# Tuning a minibinder against a LytTR family protein

The target is a LytTR family DNA-binding domain-containing protein from an unclassified Paenibacillus.

Target sequence: MDHIVVTNDIHATGGLILVKVDEILYFKSRMEKMHIKIVTSTADFDAMGSIKYWIDMMNNSGHRFKLIDRGTVVNVSKIAGINEREKTLMFAGRNTGNECTIAFHRYRQVRDELLELNNRICVI

Starting binder: DEAGPWETVTVIAPHPKTGEPMRVPLRVRELFSKPNIARFGKPPVELEPVGDEEDPNEILAAFYAANQ

Predicted structure:
């Protein structure tokens, strides 16, 4: 069971926290330099590093994470649905609003790649 | 008790020289004395390398343990 070490904010005021990779829904670049937000079904966490660094680390470790928009990377196995009209991804157990919007100019390509990688995704 | 038992977990961490991802075994225990549990649903942890061997995994674990 693979884990990562994260923090509860960008200043690490709460110390280190252990997160299972299988708990991660998606991560996003933050406005703060060299930080990402890591989103699980229960809470958000922070870690240092770029989107490029994190996606490569996860994928080279045998997981499947996909860039869907500038600064947004999703755990493909955790996607429950795609809202076709809004071009957003949906996850079980968490309302993500529009945080996981697929880049409009790449929508069909990204959607088709996601469906090829995860046949359990429901297009709505 | 303010700390849980030590357990060994696998952490994905970058190799300090190449940056390539590695699976690093670390000893981990949960710290329950902090109020963070109610806010985030997860206790903070303390990390230690596995054993005192000189292999690169111990070096990588020390990188994570030094985080502030």
């Amino acid at each position: 069971m693979d884990h990562i070490v994260v923090t509860n904010d960008i200043h690490a005021t709460g110390g280190l926290i252990l997160v299972k990779v299988d708990e991660i829904l998606y991560f996003k670049s933050r406005m703060e330099k060299m930080h990402i937000k890591i989103v699980t079904s229960t809470a958000d966490f922070d870690a240092m590093g770029s989107i490029k660094y994190w996606i490569d680390m996860m994928n080279n470790s045998g997981h499947r994470f996909k860039l869907i928009d500038r600064g947004t990377v999703v755990n493909v196995s955790k996607i429950a649905g795609i809202n076709e009209r809004e071009k957003t991804l949906m996850f079980a157990g968490r309302n993500t609003g529009n945080e996981c919007t697929i880049a409009f100019h790449r929508y069909r390509q990204v959607r088709d790649e996601l469906l090829e990688l995860n046949n359990r995704i429901c297009v709505i | 008790d303010e700390a849980g038992p030590w357990e060994t977990v696998t952490v994905i961490a970058p190799h300090p020289k190449t940056g390539e991802p590695m699976r690093v075994p670390l000893r981990v225990r949960e710290l329950f004395s902090k109020p963070n549990i109610a806010r985030f649903g997860k206790p903070p942890v303390e990390l230690e390398p596995v054993g005192d061997e000189e292999d690169p995994n111990e070096i990588l674990a020390a990188f994570y343990a030094a985080n502030q």

All structures and binding effects here were computed, not measured.

## Variant 1

The binder changed from P to E at position 14 and V to A at 45. P14 had touched target Y53, while V45 lay against target L16, their backbones hydrogen-bonded. The pair was a large predicted loss for binding. No reliable pose emerged, but both substitutions plausibly weakened nonpolar contacts.

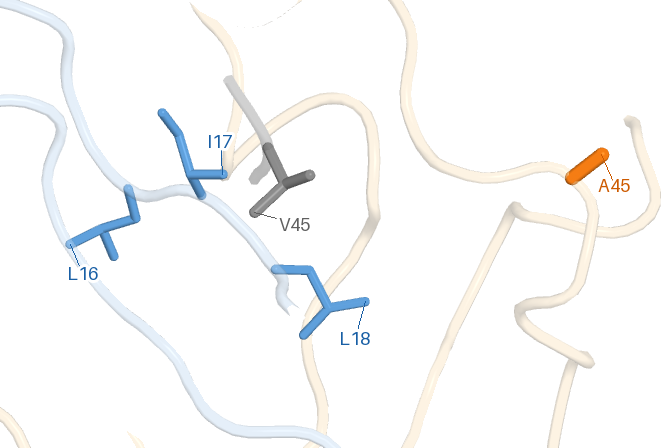
V to A at 45, overlaid on the earlier pose near target L16 and L18, with the old side chain gray, the new orange and the target blue. Only one of the repeated predictions is pictured each time, with dashes for its possible hydrogen bonds; the text goes by what most predictions agree on, which may be fewer bonds.

## Variant 2

Next came R to E at position 23 and V to I at 45, beside target L16. R23 had formed a salt bridge with target D2 and hydrogen-bonded to target S61's backbone. With these substitutions, predicted affinity fell. I45 added target L18, but E23 put like charges together at D2, the likelier problem.

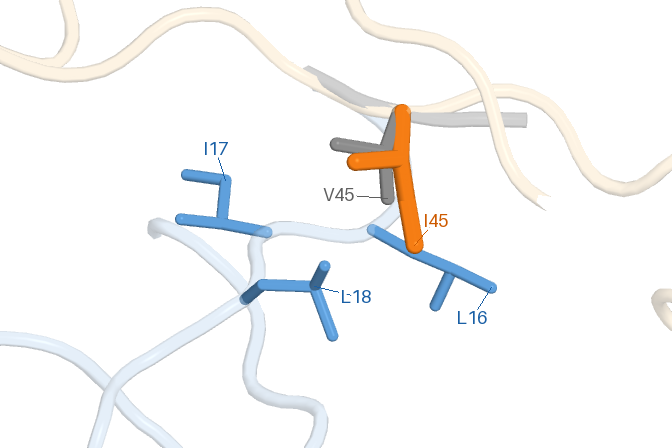
V to I at 45, near target L16 and L18.

## Variant 3

V to I at position 9 accompanied I to Y at 12. V9 had touched target H3 and L18; I12 nestled among target D2, M57, M58 and S61. The pair was worth a look because it sharply impaired predicted binding. The pose became uncertain, perhaps because tyrosine crowded that pocket.

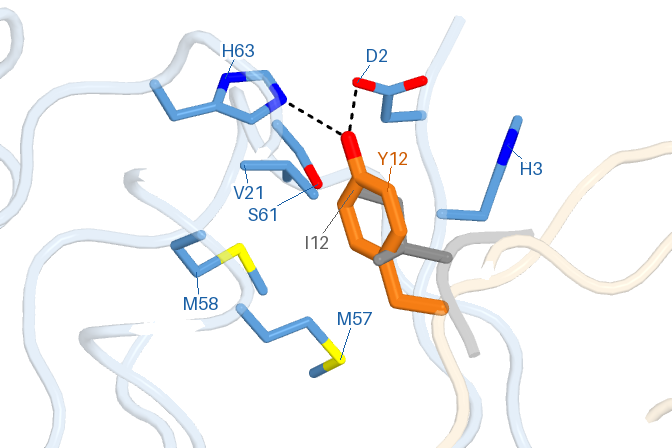
I to Y at 12, among target D2, M57, M58 and S61.

## Variant 4

This variant combined V to L at position 9, P to L at 21 and K to F at 42. V9 had met target H3 and L18, and P21 target M57 and N60. K42 lay along target I17, V19 and F45, salt-bridging target E23. Should the binder carry all three, the model said, affinity would plummet. No dependable pose remained, though phenylalanine could not have kept the salt bridge.

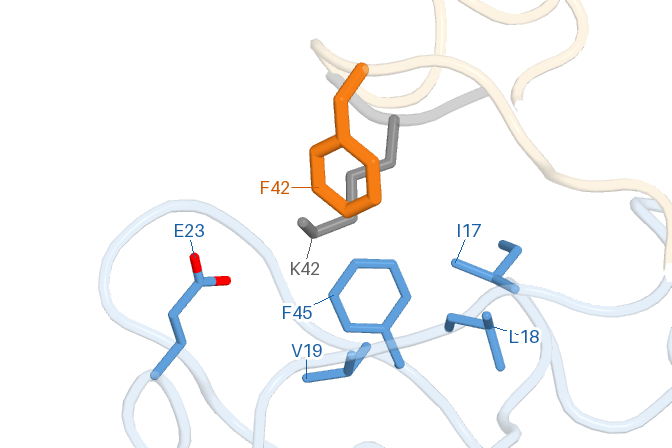
K to F at 42, near target I17, V19, E23 and F45.

## Variant 5

The substitutions were N to D at position 36 and N to Y at 67. N36 had hydrogen-bonded to target G14's backbone; N67 had no lasting contact. Together they were a predicted gain and became the baseline.

D36 lost its bond, but Y67 settled against target T7, L16, A47 and M48, hydrogen-bonding to M48's backbone. Binder F63 and Y64 also reached target V5 and L16, respectively. The aromatic ring probably helped anchor this helix.

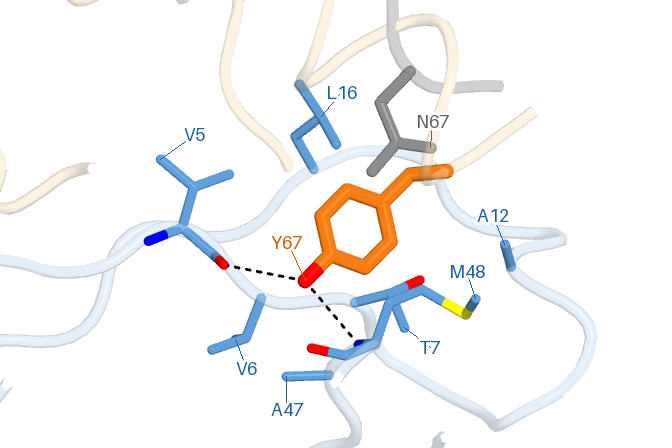
N to Y at 67, near target T7, L16, A47 and M48.

## Variant 6

V to T at position 11 came with D to V at 36. V11 had touched target V5, and D36 nothing consistently. With both, computed affinity dropped. T11 shifted to target H3, V36 met target G14, and binder Y67 lost its hydrogen bond. Threonine's hydroxyl may have suited the nonpolar patch poorly.

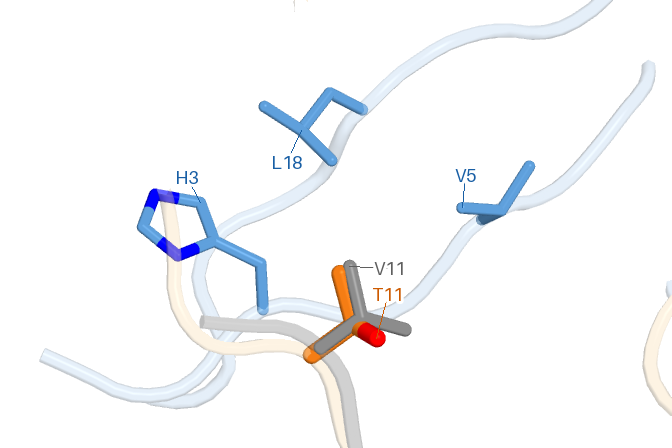
V to T at 11, near target H3 and V5.

## Variant 7

V to I at position 11, beside target V5, joined P to K at 21, beside target M57 and N60. The pair merited a look because it badly hurt predicted binding. I11 kept V5, K21 kept only M57, and binder Y67 left target L16. Other binder residues gained contacts, leaving so large a drop unexplained.

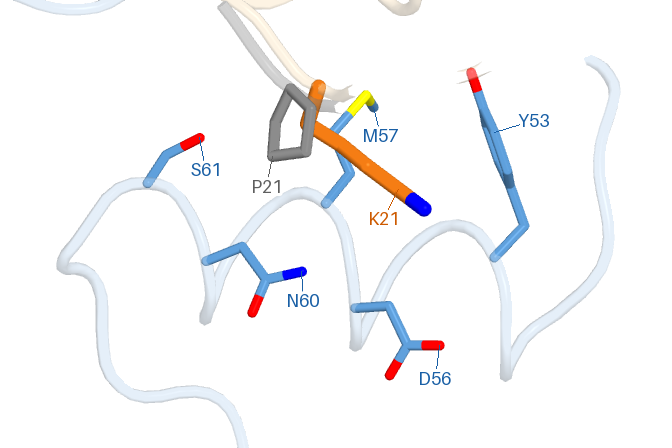
P to K at 21, near target M57 and N60.

## Variant 8

This variant made P to A at positions 14 and 56, plus F to L at 63. P14 had touched target Y53, F63 target V5, and P56 nothing steadily. Should the binder carry these, its affinity was expected to rise, so they entered the baseline. The smaller A14 and L63 kept the same partners, and A56 stayed clear; contacts did not explain the gain.

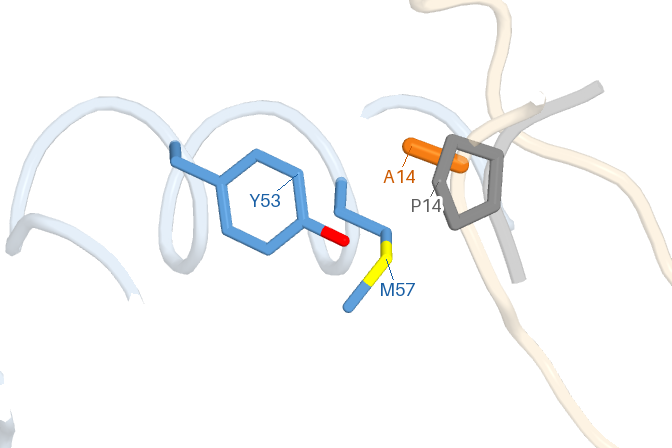
P to A at 14, near target Y53 and M57.

## Variant 9

P to Y at position 21 accompanied Y to N at 67. P21 had touched target M57, while Y67 spanned target V5, T7, L16, A47 and M48. The combination was roughly binding-neutral in the prediction and was not kept. N67 retained only L16, but Y21 spread across target D56, M57 and N60, possibly compensating.

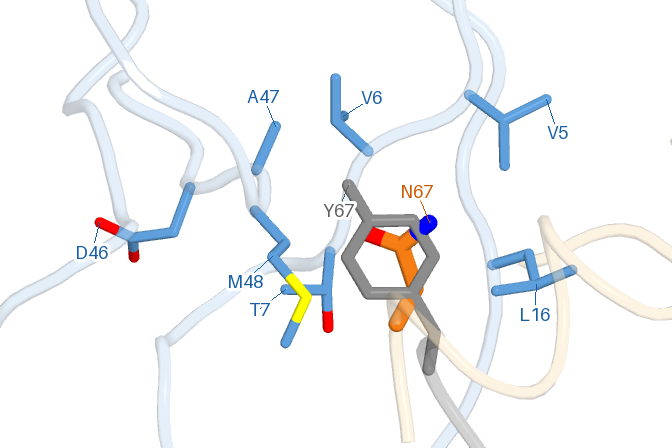
Y to N at 67, near target T7, L16 and M48.

## Variant 10

Next were K to L at position 42, which had salt-bridged target E23, and Y to E at 67, which had covered the patch around target M48. With these, modelled affinity fell. L42 kept target I17 and F45 but lost V19 and the bridge, while E67 touched only target L16. Either loss could have mattered.

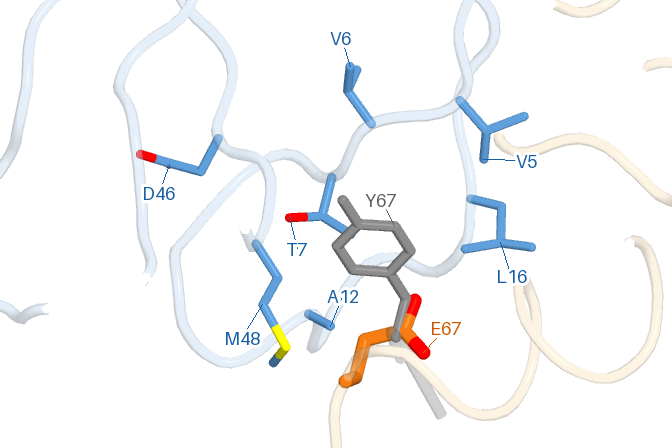
Y to E at 67, near target T7, L16 and M48.

## Variant 11

I to M at position 12 joined V to Y at 45. I12 had touched target D2, M57 and S61, and V45 target L16. The pair was notable for greatly weakening predicted binding. M12 added target M58 and H63, while Y45 swapped L16 packing for L18. Binder V9 and L47 lost target L18 and V5, respectively, suggesting the new shapes disturbed their neighbors.

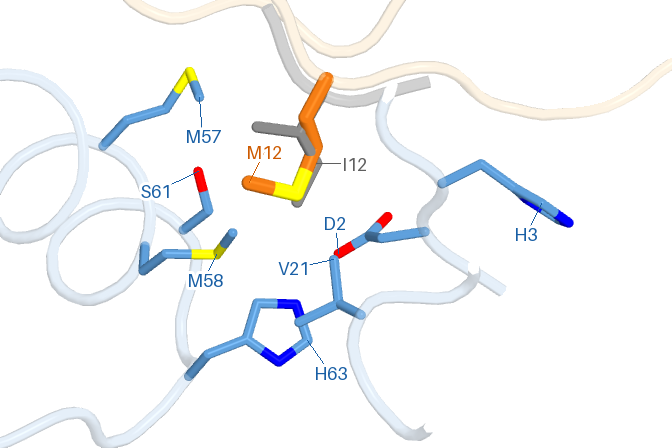
I to M at 12, among target M57, M58, S61 and H63.

## Variant 12

The binder took R to L at position 23, which had bonded to target D2 and S61, and L to F at 47, beside target V5. Should it carry both, affinity was predicted to fall steeply. L23 only grazed its partners. F47 added target L16 and L18, but binder V11 and V45 lost packing against V5 and L16, respectively. Lost charge pairing and crowding were both plausible causes.

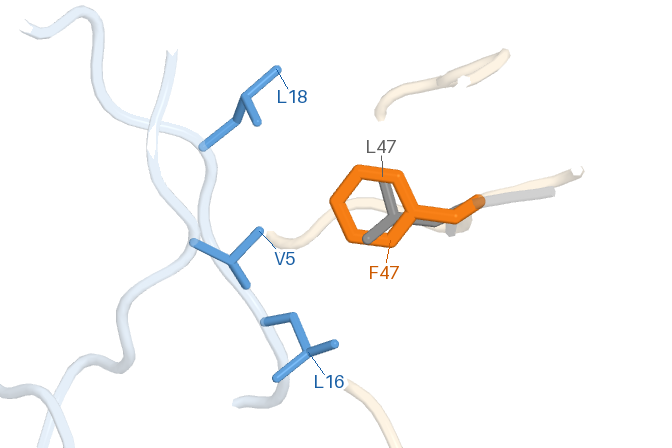
L to F at 47, near target V5, L16 and L18.

## Variant 13

P to A at position 21, beside target M57, came with L to V at 60, which had no stable contact. This was a computed gain and became the baseline. A21 kept M57 and V60 stayed clear, while binder Y67 gained target I10 and binder V11 loosened from target V5. A subtle repositioning may have helped.

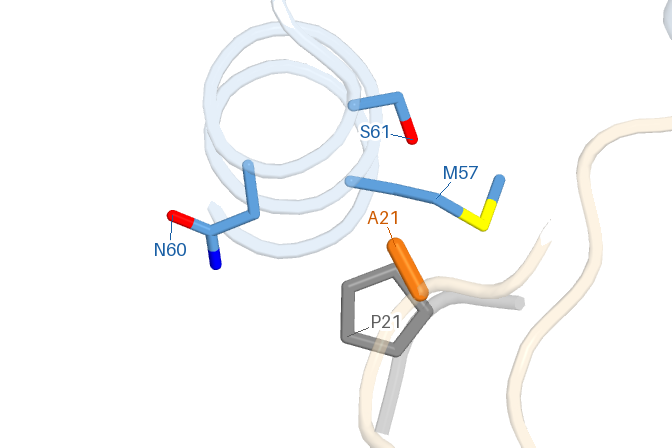
P to A at 21, near target M57 and N60.

## Variant 14

I to H at position 12, in the pocket by target M57 and M58, accompanied V to R at 28, against target L18. With these, predicted affinity plunged. H12 hydrogen-bonded to target D2, S61 and H63, and R28 kept L18, but binder R23 lost its S61 bond and binder V9 left L18. The new polar bonds may not have repaid the cost of burial.

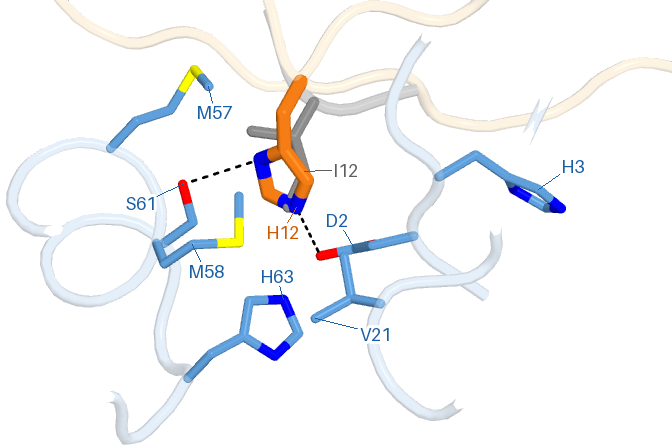
I to H at 12, among target D2, S61 and H63.

## Variant 15

This variant paired I to T at position 12, by target M57 and M58, with Y to N at 67, across the target's M48 patch. It deserved a look because it severely impaired modelled binding. T12 hydrogen-bonded to target D2 but lost S61, as did binder R23, and N67 kept only target L16. Both sites probably missed their nonpolar bulk.

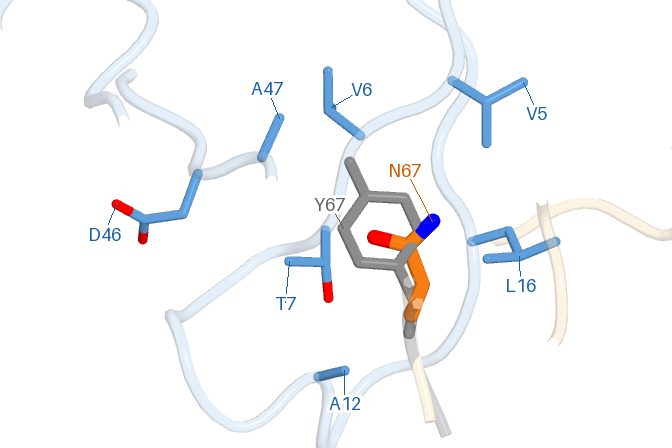
Y to N at 67, near target V5, T7 and L16.

## Variant 16

A to M at position 21, beside target M57, joined V to W at 28, beside target L18. Should the binder carry both, the model said, affinity would drop sharply. No trustworthy pose emerged. Position 21 had seemingly accommodated tyrosine, making tryptophan's bulk the stronger suspect.

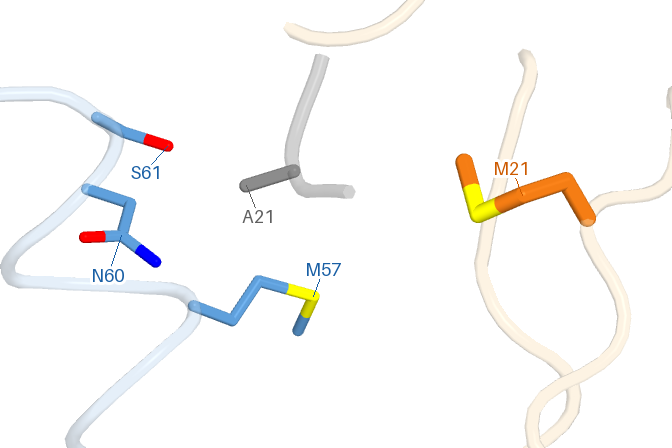
A to M at 21, overlaid on the earlier pose near target M57 and N60.

## Variant 17

The substitutions were F to P at position 32 and P to E at 35, neither in regular contact with the target. They were a predicted gain and joined the baseline. Both remained out of contact, but binder F40 reached target F45, perhaps because moving the proline repositioned its helix.

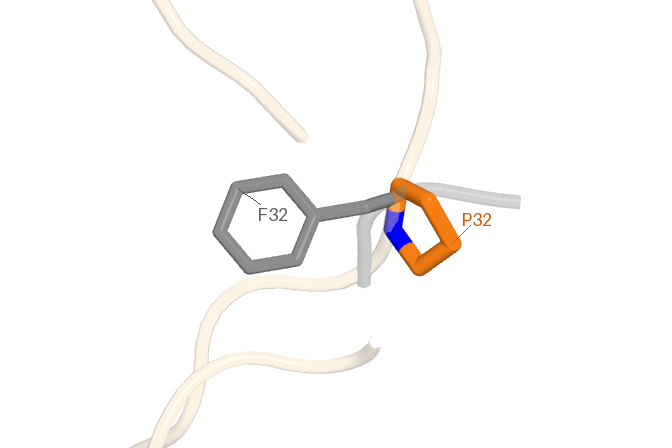
F to P at 32, with no target residue close enough to draw.

## Variant 18

V to R at position 11 came with I to L at 12. V11 had only brushed target H3, V5 and L18; I12 occupied the pocket by target M57 and M58. With both, computed affinity declined. R11 met V5, and L12 traded M58 for target V21. Leucine's different branching or arginine's charge may have fitted poorly.

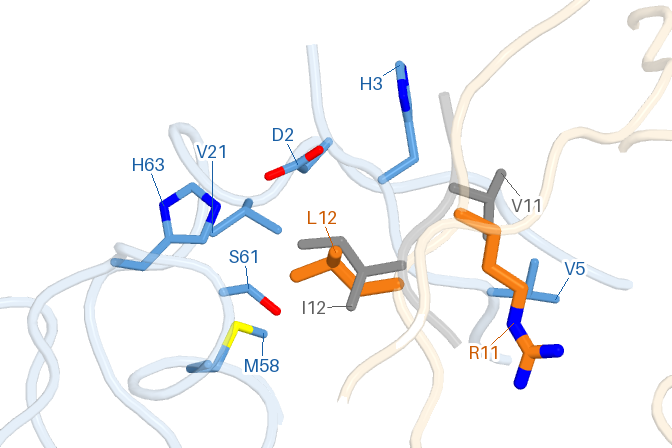
V to R at 11 and I to L at 12, near target V5, V21 and M58.

## Variant 19

F to Y at position 40 accompanied Q to S at 68. F40 had touched target N8 and F45, while Q68 skimmed target T13, G15 and L16. The pair was of interest because it hardly moved predicted binding, and the baseline stayed. Y40 kept only N8 and S68 grazed L16, suggesting the lost contacts mattered little.

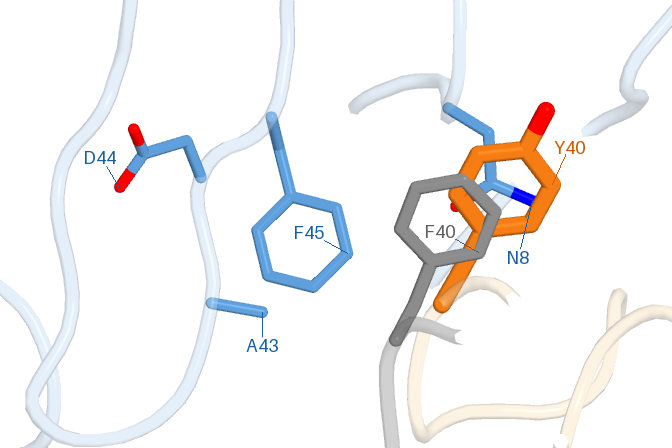
F to Y at 40, near target N8 and F45.

## What this target wants

The best design was variant 17, which also carried the substitutions from variants 5, 8 and 13. Its predicted binding was far better than the starting binder's, with a confidently modelled interface.

Final binder: DEAGPWETVTVIAAHPKTGEAMRVPLRVRELPSKEDIARFGKPPVELEPVGDEEDANEIVAALYAAYQ

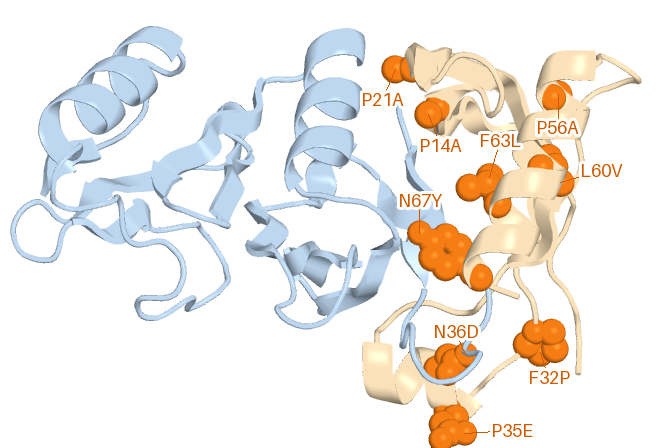
The final complex, with the target pale blue, the binder pale orange and side chains that differ from the start as orange spheres.

Substitutions always came in groups, so single-position preferences remain inferences. The predictions favored backbone pairing from binder T10 and I12 to target H3, and from binder V45 to target L16. They favored isoleucine at 12, against target M57 and M58; every variant replacing it fared worse.

Around target V5, L16 and L18, the models preferred modest aliphatic side chains: binder V9, V28, V45, L47 and L63. Alanine sufficed at binder positions 14 and 21. Positive charges at 23 and 42 complemented target D2 and E23, and tyrosine at 67 supplied broad packing and a hydrogen bond to target M48.

The predictions argued against removing those charges, placing an acid beside target D2, putting polar residues at binder position 12, or forcing bulky rings into the strand positions around target L18.